The target is redox-active disulfide protein 2, a small bacterial protein.

Target sequence: MEIRILGPGCPRCHEVEKRTINVLAQLSVAADVQKISDIKKIMEYSIIGTPGLVINGNVKCSGRIPSLEEIKRWIQEAVA

The binder is an antibody Fv, starting from: VH: QVQLKESGPGLVAPSQSLSITCTVSGFSLLEYPINWVRQPPEKGLEWLGMIREFGNTKYNSALKSRLSITKDNSKSQVFLKMNSLQTDDTARYYCAMIYETDDPDYWGQGTLVTVSA VL: NIMMTQSPSSLAVSAGEKVTMSCKSSQSLTEEYDDIAFLAWYQQKPGQSPKLLIYWGSTRYSGVPDRFTGSGSGTDFTLTINSVQTEDLAVYYCHQDYRGITFGGGTKLEIK

This is the structural model for those sequences.
């Protein structure tokens, strides 16, 4: 499972990363989690703003912090 | 240093359109969203809308039919257009960087727009 | 839309006194077991643009004196000024960005 956190390193972006790691641990799911802060690379995704959460190349959330339940659902869907 | 400056018409007749330009410096419009907020004399703040880094917009639902926000990244300018002005649209109009990050929260000084016959 | 209600609409205190003011939202601005609220406090001094004081419910913005404290969760939030200074004469606004963006109506603080 590939997870990308899109953003310039803001507090919201760090919170998305923290929540994502916590959910992965709760579900015992291994994932390659990377932050992408290069604006040109971020623009290659179809996001409306930062932070962005991308799972296996699919944009799940942009411009807000997703809830723990949203992240859990998206990770469970990606496992299935 | 981050700066935002609004430039508008000052006086506008009822039923006409308002055009305000926000000129920014010290950052790229590709890095942060820009918000428009207005404040009628001796009243509270009202969010009008925003344009995101990559051009997507959101508007206050009560005003959406009258608002248009665009930008020119190469000129570091954001544009507010509001149609069908009435006297209760008299307000100080601000552009602002309301991004909740390590970057500073930053507002322009605002420009007063008076709608009067 | 999330409605934001501030109270009181105005108050007057002497310098050095403790002040509290309330902001209530029509919907929760926090998730269950979450330590972040999508709630900010702004200060607008006479003739000035608004300035951020508190974000995420309780985090002070850079350079904000520690006499300003944000607290609360869910739908109920409080701004506290522990020892009011004369320069704190302003209108204080709460602001949410959980669902859309809205400001509260403001609380005017006067110094006797």
């Amino acid at each position: 499972m590939e997870i990308r956190i899109l953003g310039p390193g803001c507090p919201r972006c760090h919170e998305v990363e923290k929540r994502t790691i916590n959910v992965l641990a709760q579900l015992s799911v291994a994932a390659d989690v990377q932050k992408i802060s290069d604006i040109k690379k971020i623009m290659e995704y179809s996001i409306i703003g930062t932070p962005g959460l991308v799972i296996n190349g699919n944009v799940k959330c942009s411009g807000r912090i997703p809830s723990l339940e949203e992240i859990k659902r998206w990770i469970q869907e990606a496992v299935a | 240093q981050v700066q935002l400056k609004e430039s508008g018409p000052g006086l506008v007749a009822p039923s006409q359109s308002l055009s305000i330009t926000c000129t920014v410096s010290g950052f790229s419009l590709l890095e942060y969203p820009i918000n428009w907020v207005r404040q009628p004399p001796e009243k509270g703040l009202e969010w009008l809308g925003m344009i995101r880094e990559f051009g997507n917009t959101k508007y206050n639902s009560a005003l959406k039919s009258r608002l248009s926000i665009t930008k020119d990244n190469s000129k570091s300018q954001v544009f507010l257009k509001m149609n069908s002005l009435q006297t209760d649209d008299t307000a100080r109009y601000y552009c602002a960087m309301i991004y909740e990050t390590d970057d500073p929260d930053y507002w322009g000084q605002g420009t007063l727009v008076t709608v009067s016959a | 839309n999330i409605m934001m209600t501030q109270s009181p609409s105005s108050l007057a205190v002497s310098a050095g006194e403790k002040v509290t003011m309330s902001c209530k939202s029509s919907q929760s601005l926090t998730e269950e077991y979450d330590d972040i609220a999508f709630l900010a406090w702004y200060q607008q001094k006479p003739g000035q643009s608004p300035k951020l004081l508190i974000y995420w419910g309780s985090t002070r913005y850079s350079g904000v004196p520690d006499r300003f404290t944000g607290s609360g969760s869910g739908t109920d939030f409080t701004l506290t000024i522990n020892s009011v200074q004369t320069e704190d004469l302003a209108v204080y606004y709460c602001h949410q960005d959980y669902r859309g963006i809205t400001f509260g109506g403001g609380t005017k603080l006067e110094i006797k």

H: and L: mark heavy- and light-chain residues, and target residues have no prefix. Numbering is sequential along each chain. All structures and binding effects here are inferred by computation rather than observed.

The site has a hydrophobic patch around Ile42, Met43, Ile47 and Ile48, followed by Gly49 and Thr50. A helix after Cys10 presents Pro11, Arg12, Glu15 and Arg19, and the loop from Gly63 to Ser67 leads into acidic Glu69 and Glu70. Initially, CDR-H2 covers the patch, while CDR-H3 and the light chain meet the stretch from Cys10 to Arg19.

## Trial 1: L:Trp56

The L:Trp56 to Met variant's predicted affinity is lower than the starting design's. This CDR-L2 tryptophan lies against Pro11 and Arg12, whereas the methionine variant finds no reliable binding orientation. A thin, flexible chain probably cannot replace the broad ring, so tryptophan stays.

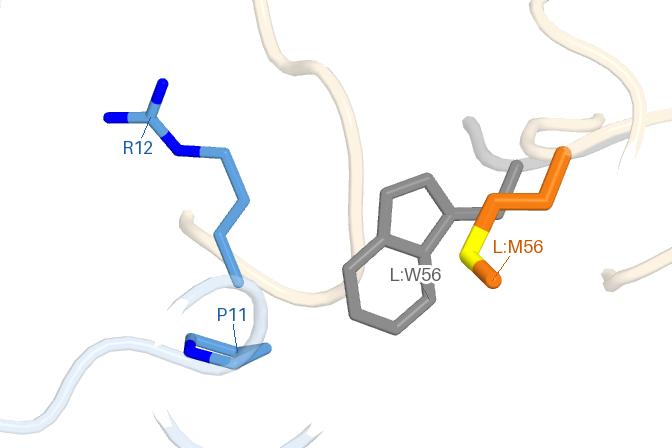
L:Trp56 to Met beside Pro11 and Arg12, with the old side chain gray, the new one orange and target residues blue. Throughout, dashed lines are the polar contacts of just the one model drawn; some don't hold up in repeat predictions, and the text doesn't count them.

## Trial 2: H:Arg52

With H:Arg52 to Phe applied, predicted binding is greatly enhanced. In CDR-H2, phenylalanine keeps arginine's contact with Ile48 and adds Gly63. Meanwhile, H:Glu53 reaches Gly49 and L:Trp56 reaches Glu15. A neutral ring presumably suits this nonpolar surface better than a charge. This becomes the working design.

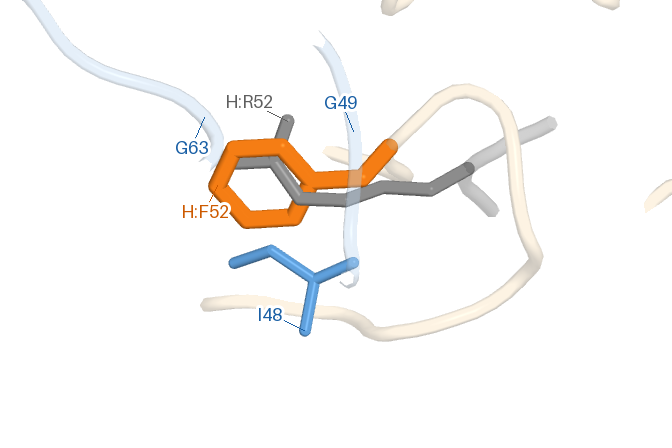
H:Arg52 to Phe near Ile48, Gly49 and Gly63.

## Trial 3: H:Thr101

H:Thr101 to Met is predicted to make the working design a far weaker binder. The CDR-H3 threonine rests on Arg12, and methionine touches Pro11 as well. L:Glu31 also comes near Glu70, possibly a repulsion, but the contacts hardly explain so large a loss.

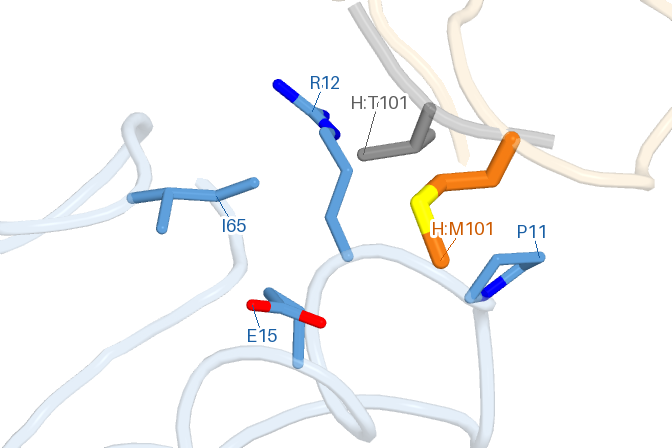
H:Thr101 to Met among Pro11, Arg12, Glu15 and Ile65.

## Trial 4: H:Gly55, H:Asp102, L:Ile36

Against the working design, combining H:Gly55 to Leu, H:Asp102 to Tyr and L:Ile36 to Phe loses heavily on predicted binding. Leucine gives up glycine's faint contact with Ile48, tyrosine firms up a marginal one with Pro11, and phenylalanine meets Arg19 as isoleucine does. These modest changes leave the loss unexplained.

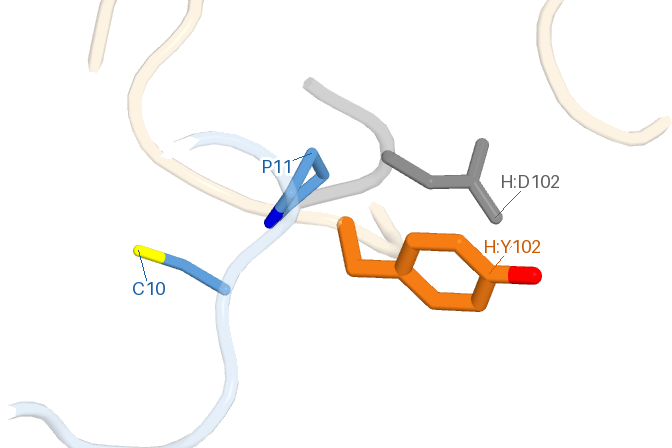
H:Asp102 to Tyr near Cys10 and Pro11, with the old binder superposed on the new pose.

## Trial 5: H:Asp103, L:Glu31, L:Ile36

Mutate H:Asp103 to Glu, L:Glu31 to Asp and L:Ile36 to Lys, and modelled binding improves. In CDR-L1, lysine trades isoleucine's Arg19 contact for Ser67 and a hydrogen bond to the Ile65 backbone, although it approaches positive Arg64. L:Asp31 loses a Ser67 hydrogen bond and sits near Glu70 instead of Glu69. H:Glu103 lets go of Pro11 and Arg12, salt bridge included. No single cause emerges from this mixed exchange, and all three mutations enter the working design.

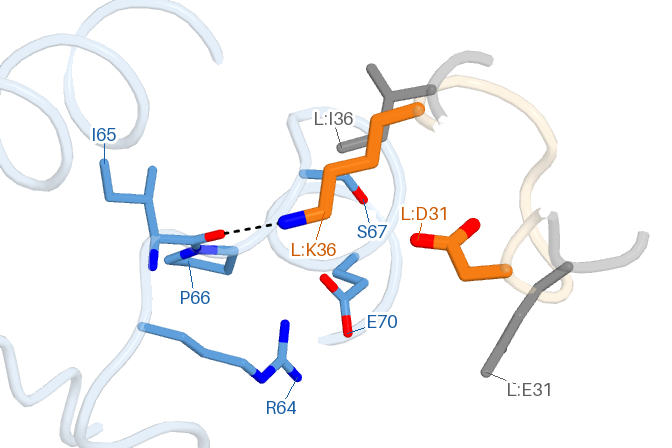
L:Ile36 to Lys and L:Glu31 to Asp near Arg64, Ile65, Ser67 and Glu70, with the old binder superposed on the new pose.

## Trial 6: H:Pro33, H:Phe54, L:Tyr33

Benchmarked against the working design, H:Pro33 to Val with H:Phe54 to Arg and L:Tyr33 to Arg ranks far lower for predicted binding. H:Phe54 covers Ile42, Met43, Ile47, Gly49 and Thr50, while arginine offers only a hydrogen bond to the Ile47 backbone. L:Arg33 loses tyrosine's contacts with Glu69 and Glu70 and remains against positive Arg73. Valine, like proline, just grazes Arg12. Lost hydrophobic packing and charge repulsion are both plausible costs.

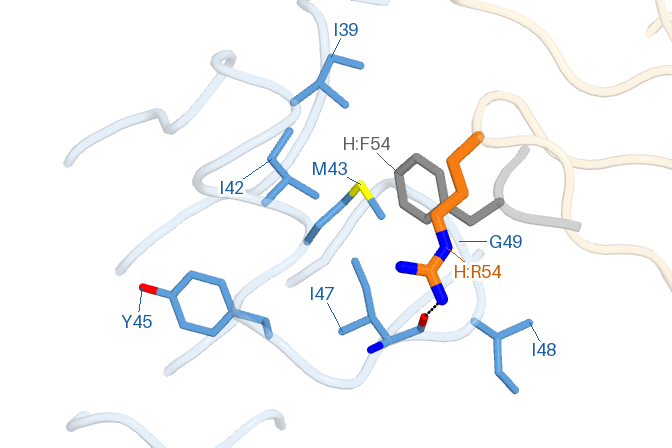
H:Phe54 to Arg facing Ile42, Met43 and Ile47.

## Trial 7: H:Leu30, H:Asp102, L:Tyr33, L:Lys36

The variant carrying H:Leu30 to Ser, H:Asp102 to His, L:Tyr33 to Glu and L:Lys36 to Leu has much lower computed affinity than the working design. By now H:Asp102 forms a salt bridge with Arg12 and a hydrogen bond to the Ile65 backbone. Histidine touches both residues but makes neither bond. The binder shifts, L:Leu36 loses lysine's Ile65 bond, L:Glu33 turns to Gln26, and H:Ser30 drops a faint Ile39 contact. The missing polar anchors may be responsible.

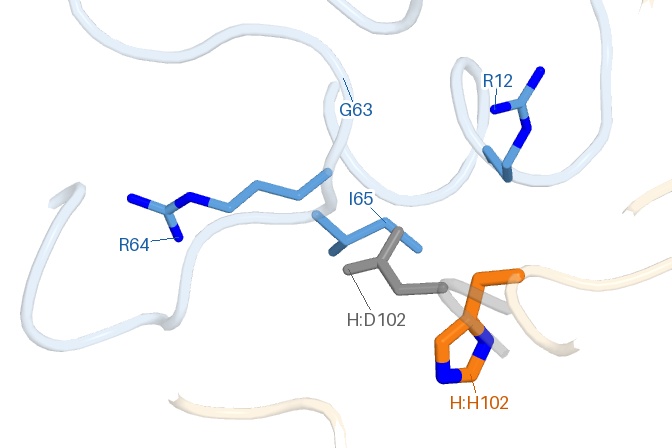
H:Asp102 to His beside Arg12, Arg64 and Ile65.

## Trial 8: H:Tyr32, H:Glu53, L:Lys36

With H:Tyr32 to Gln, H:Glu53 to Asp and L:Lys36 to Glu applied, expected binding is sharply reduced. In the working design, the tyrosine covers Cys10 and Pro11, H:Glu53 hydrogen-bonds to Thr50, and the lysine holds Ile65. The variant cannot be placed reliably, so its contacts offer no explanation.

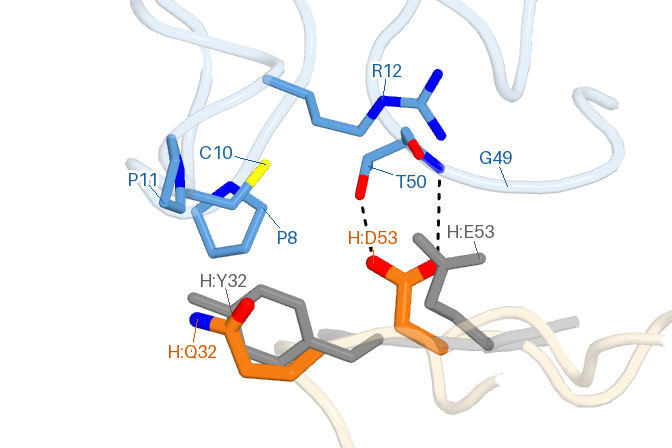
H:Glu53 to Asp and H:Tyr32 to Gln near Cys10, Pro11, Gly49 and Thr50.

## Trial 9: H:Tyr32, H:Asn56, L:Lys36

H:Tyr32 to Gln, H:Asn56 to Ala and L:Lys36 to Glu together are predicted to weaken the working design's binding. Glutamine keeps Cys10 but loses Pro11, and alanine scarcely reaches Ile48, where asparagine packs. The binder shifts, with L:Glu36 gaining a salt bridge to Arg19 and H:Asp102 losing its own to Arg12. The heavy-chain losses seem to dominate.

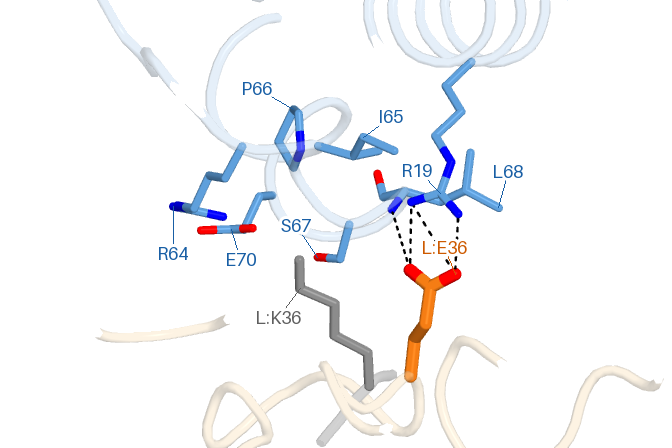
L:Lys36 to Glu among Arg19, Arg64, Ile65 and Ser67.

## Trial 10: H:Glu53, H:Asp102, L:Asp31

Against the working design, H:Glu53 to Asp with H:Asp102 to Ser and L:Asp31 to Val loses badly on computed binding. No dependable pose emerges. Valine removes a negative charge near Glu70, but serine removes the one paired with Arg12, which is a plausible though unproven cause.

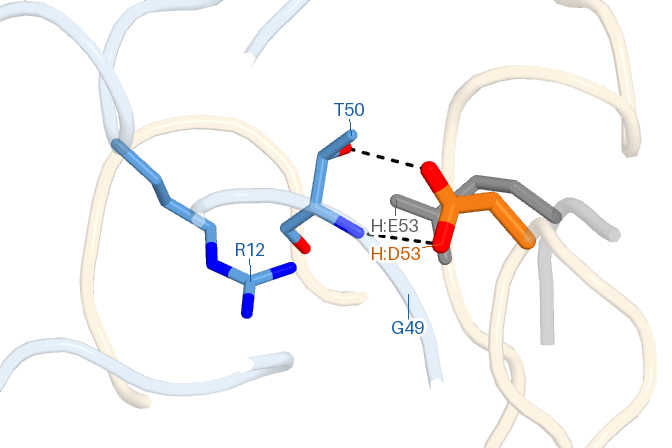
H:Glu53 to Asp near Arg12, Gly49 and Thr50.

## Trial 11: L:Lys36

Mutate only L:Lys36 to Glu, and predicted binding is roughly preserved. Glutamate exchanges the Ile65 hydrogen bond, the Ser67 contact and the awkward proximity to Arg64 for a salt bridge with Arg19. The trade appears even, which points to the accompanying mutations in trials 8 and 9. The working design keeps lysine.

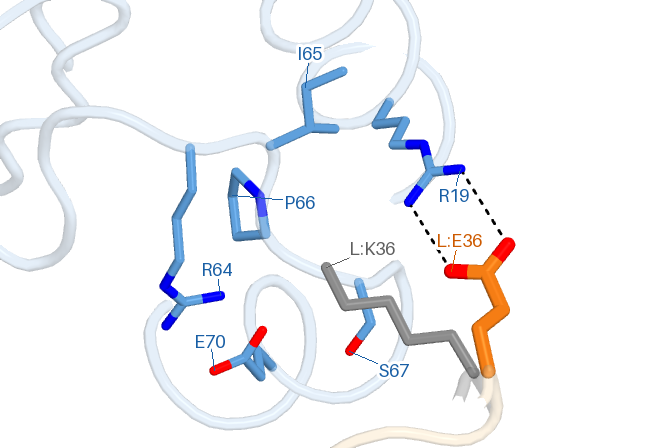
L:Lys36 to Glu with Arg19, Arg64, Ile65 and Ser67.

## Trial 12: H:Asn56, H:Tyr99, L:Tyr33, L:Asp35

Compared with the working design, the combination of H:Asn56 to Ile, H:Tyr99 to Glu, L:Tyr33 to Glu and L:Asp35 to Lys ranks far lower for modelled binding. H:Ile56 and H:Glu99 retain contact with Ile48 and Pro11 respectively, and neither residue at L:35 engages the target steadily. L:Glu33 leaves Glu70 and Arg73 and pairs with Lys72, but lies against negative Glu69. Replacing two contacting rings with acids may be the cost.

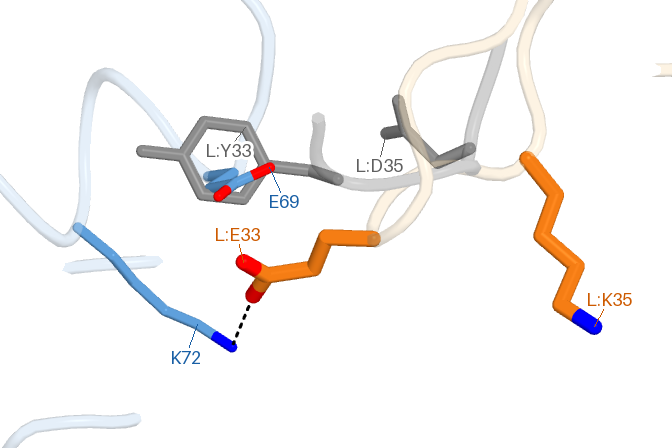
L:Tyr33 to Glu and L:Asp35 to Lys with Glu69 and Lys72, the old binder superposed on the new pose.

## Trial 13: H:Glu53, H:Ile98, H:Glu103, L:Lys36

The variant with H:Glu53 to Asp, H:Ile98 to Gly, H:Glu103 to Asp and L:Lys36 to Glu has higher predicted affinity than the working design. H:Asp53 preserves the Thr50 hydrogen bonds, and new backbone bonds join H:Phe54 to Ile48 and H:Glu31 to Thr50. Glycine largely releases Arg12, H:103 stays out of steady contact, and L:Glu36 again swaps Ile65 for Arg19.

Smaller side chains may let the heavy chain settle closer. However, H:Asp53 also appears in the losses of trials 8 and 10, so context probably matters. All four mutations are carried forward.

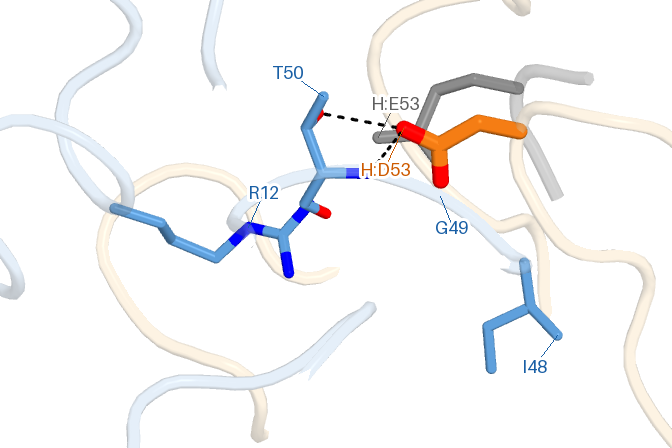
H:Glu53 to Asp beside Ile48, Gly49 and Thr50.

## Trial 14: H:Asp53, H:Asn56, L:Asp34

With H:Asp53 to Gly, H:Asn56 to Leu and L:Asp34 to Leu applied, computed binding falls steeply. Glycine loses the Gly49 packing and Thr50 hydrogen bonds, while H:Leu56 still meets Ile48. L:Leu34 forfeits a Ser67 hydrogen bond and moves from Glu69 to Glu70. Nonpolar contact apparently cannot repay the lost bonds.

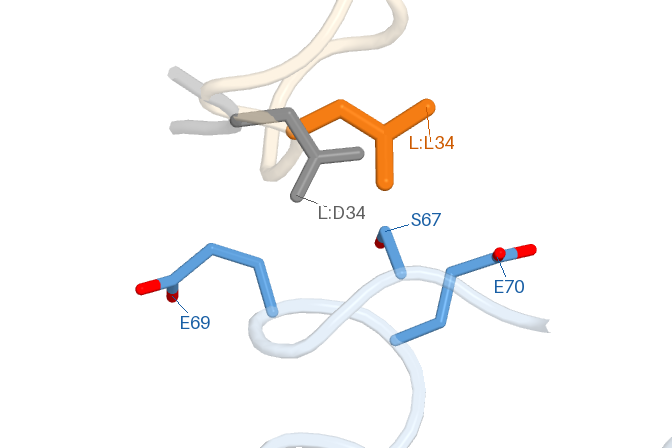
L:Asp34 to Leu near Ser67, Glu69 and Glu70.

## Trial 15: H:Ile34, H:Asp53, H:Phe54, H:Asp103

H:Ile34 to Val, H:Asp53 to Phe, H:Phe54 to Lys and H:Asp103 to Glu are expected to leave the binder far weaker than the working design. Its placement becomes uncertain. H:Ile34 and H:Asp103 have no stable target contacts to lose, so suspicion falls on removing Thr50's polar partner and offering lysine to the hydrophobic patch.

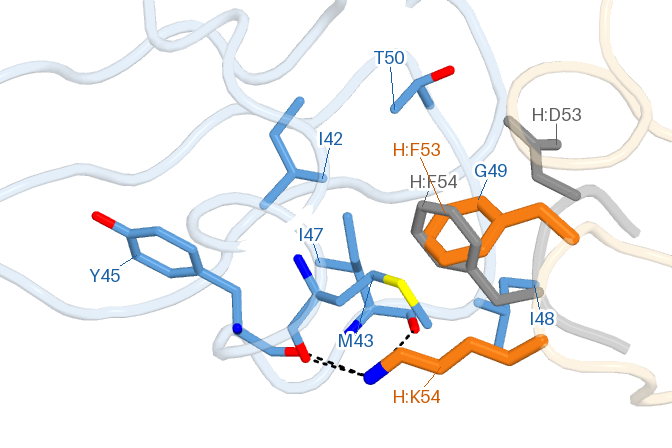
H:Phe54 to Lys and H:Asp53 to Phe near Ile42, Met43, Ile47 and Thr50.

## What the target wants

The best design comes from trial 13 and is predicted to bind far better than the start, with a confidently modelled interface. Its new residues are H:Phe52, H:Asp53, H:Gly98, L:Asp31 and L:Glu36.

Final sequence: VH: QVQLKESGPGLVAPSQSLSITCTVSGFSLLEYPINWVRQPPEKGLEWLGMIFDFGNTKYNSALKSRLSITKDNSKSQVFLKMNSLQTDDTARYYCAMGYETDDPDYWGQGTLVTVSA VL: NIMMTQSPSSLAVSAGEKVTMSCKSSQSLTDEYDDEAFLAWYQQKPGQSPKLLIYWGSTRYSGVPDRFTGSGSGTDFTLTINSVQTEDLAVYYCHQDYRGITFGGGTKLEIK

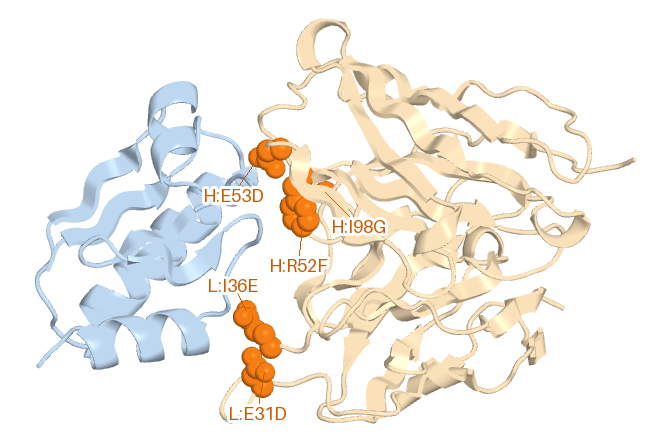
The final complex, with the target pale blue, the binder pale orange and side chains that differ from the start as orange spheres.

The predictions favor a CDR-H2 with phenylalanine at H:52 against Ile48, another at H:54 over Ile42, Met43 and Ile47, and an acid between them bonding to Thr50. They also favor tryptophan at L:56 and threonine over methionine at H:101. Single mutations support the choices at H:52, L:56 and H:101 directly.

Combined mutations suggest keeping H:Asp102 for Arg12 and Ile65, H:Tyr32 and H:Tyr99 over Cys10 and Pro11, and L:Asp34 for Ser67. L:36 accepts either lysine or glutamate, with different partners. The predictions argue against positive charges facing the hydrophobic patch, charged replacements for L:Tyr33, and sacrificing polar anchors for extra bulk.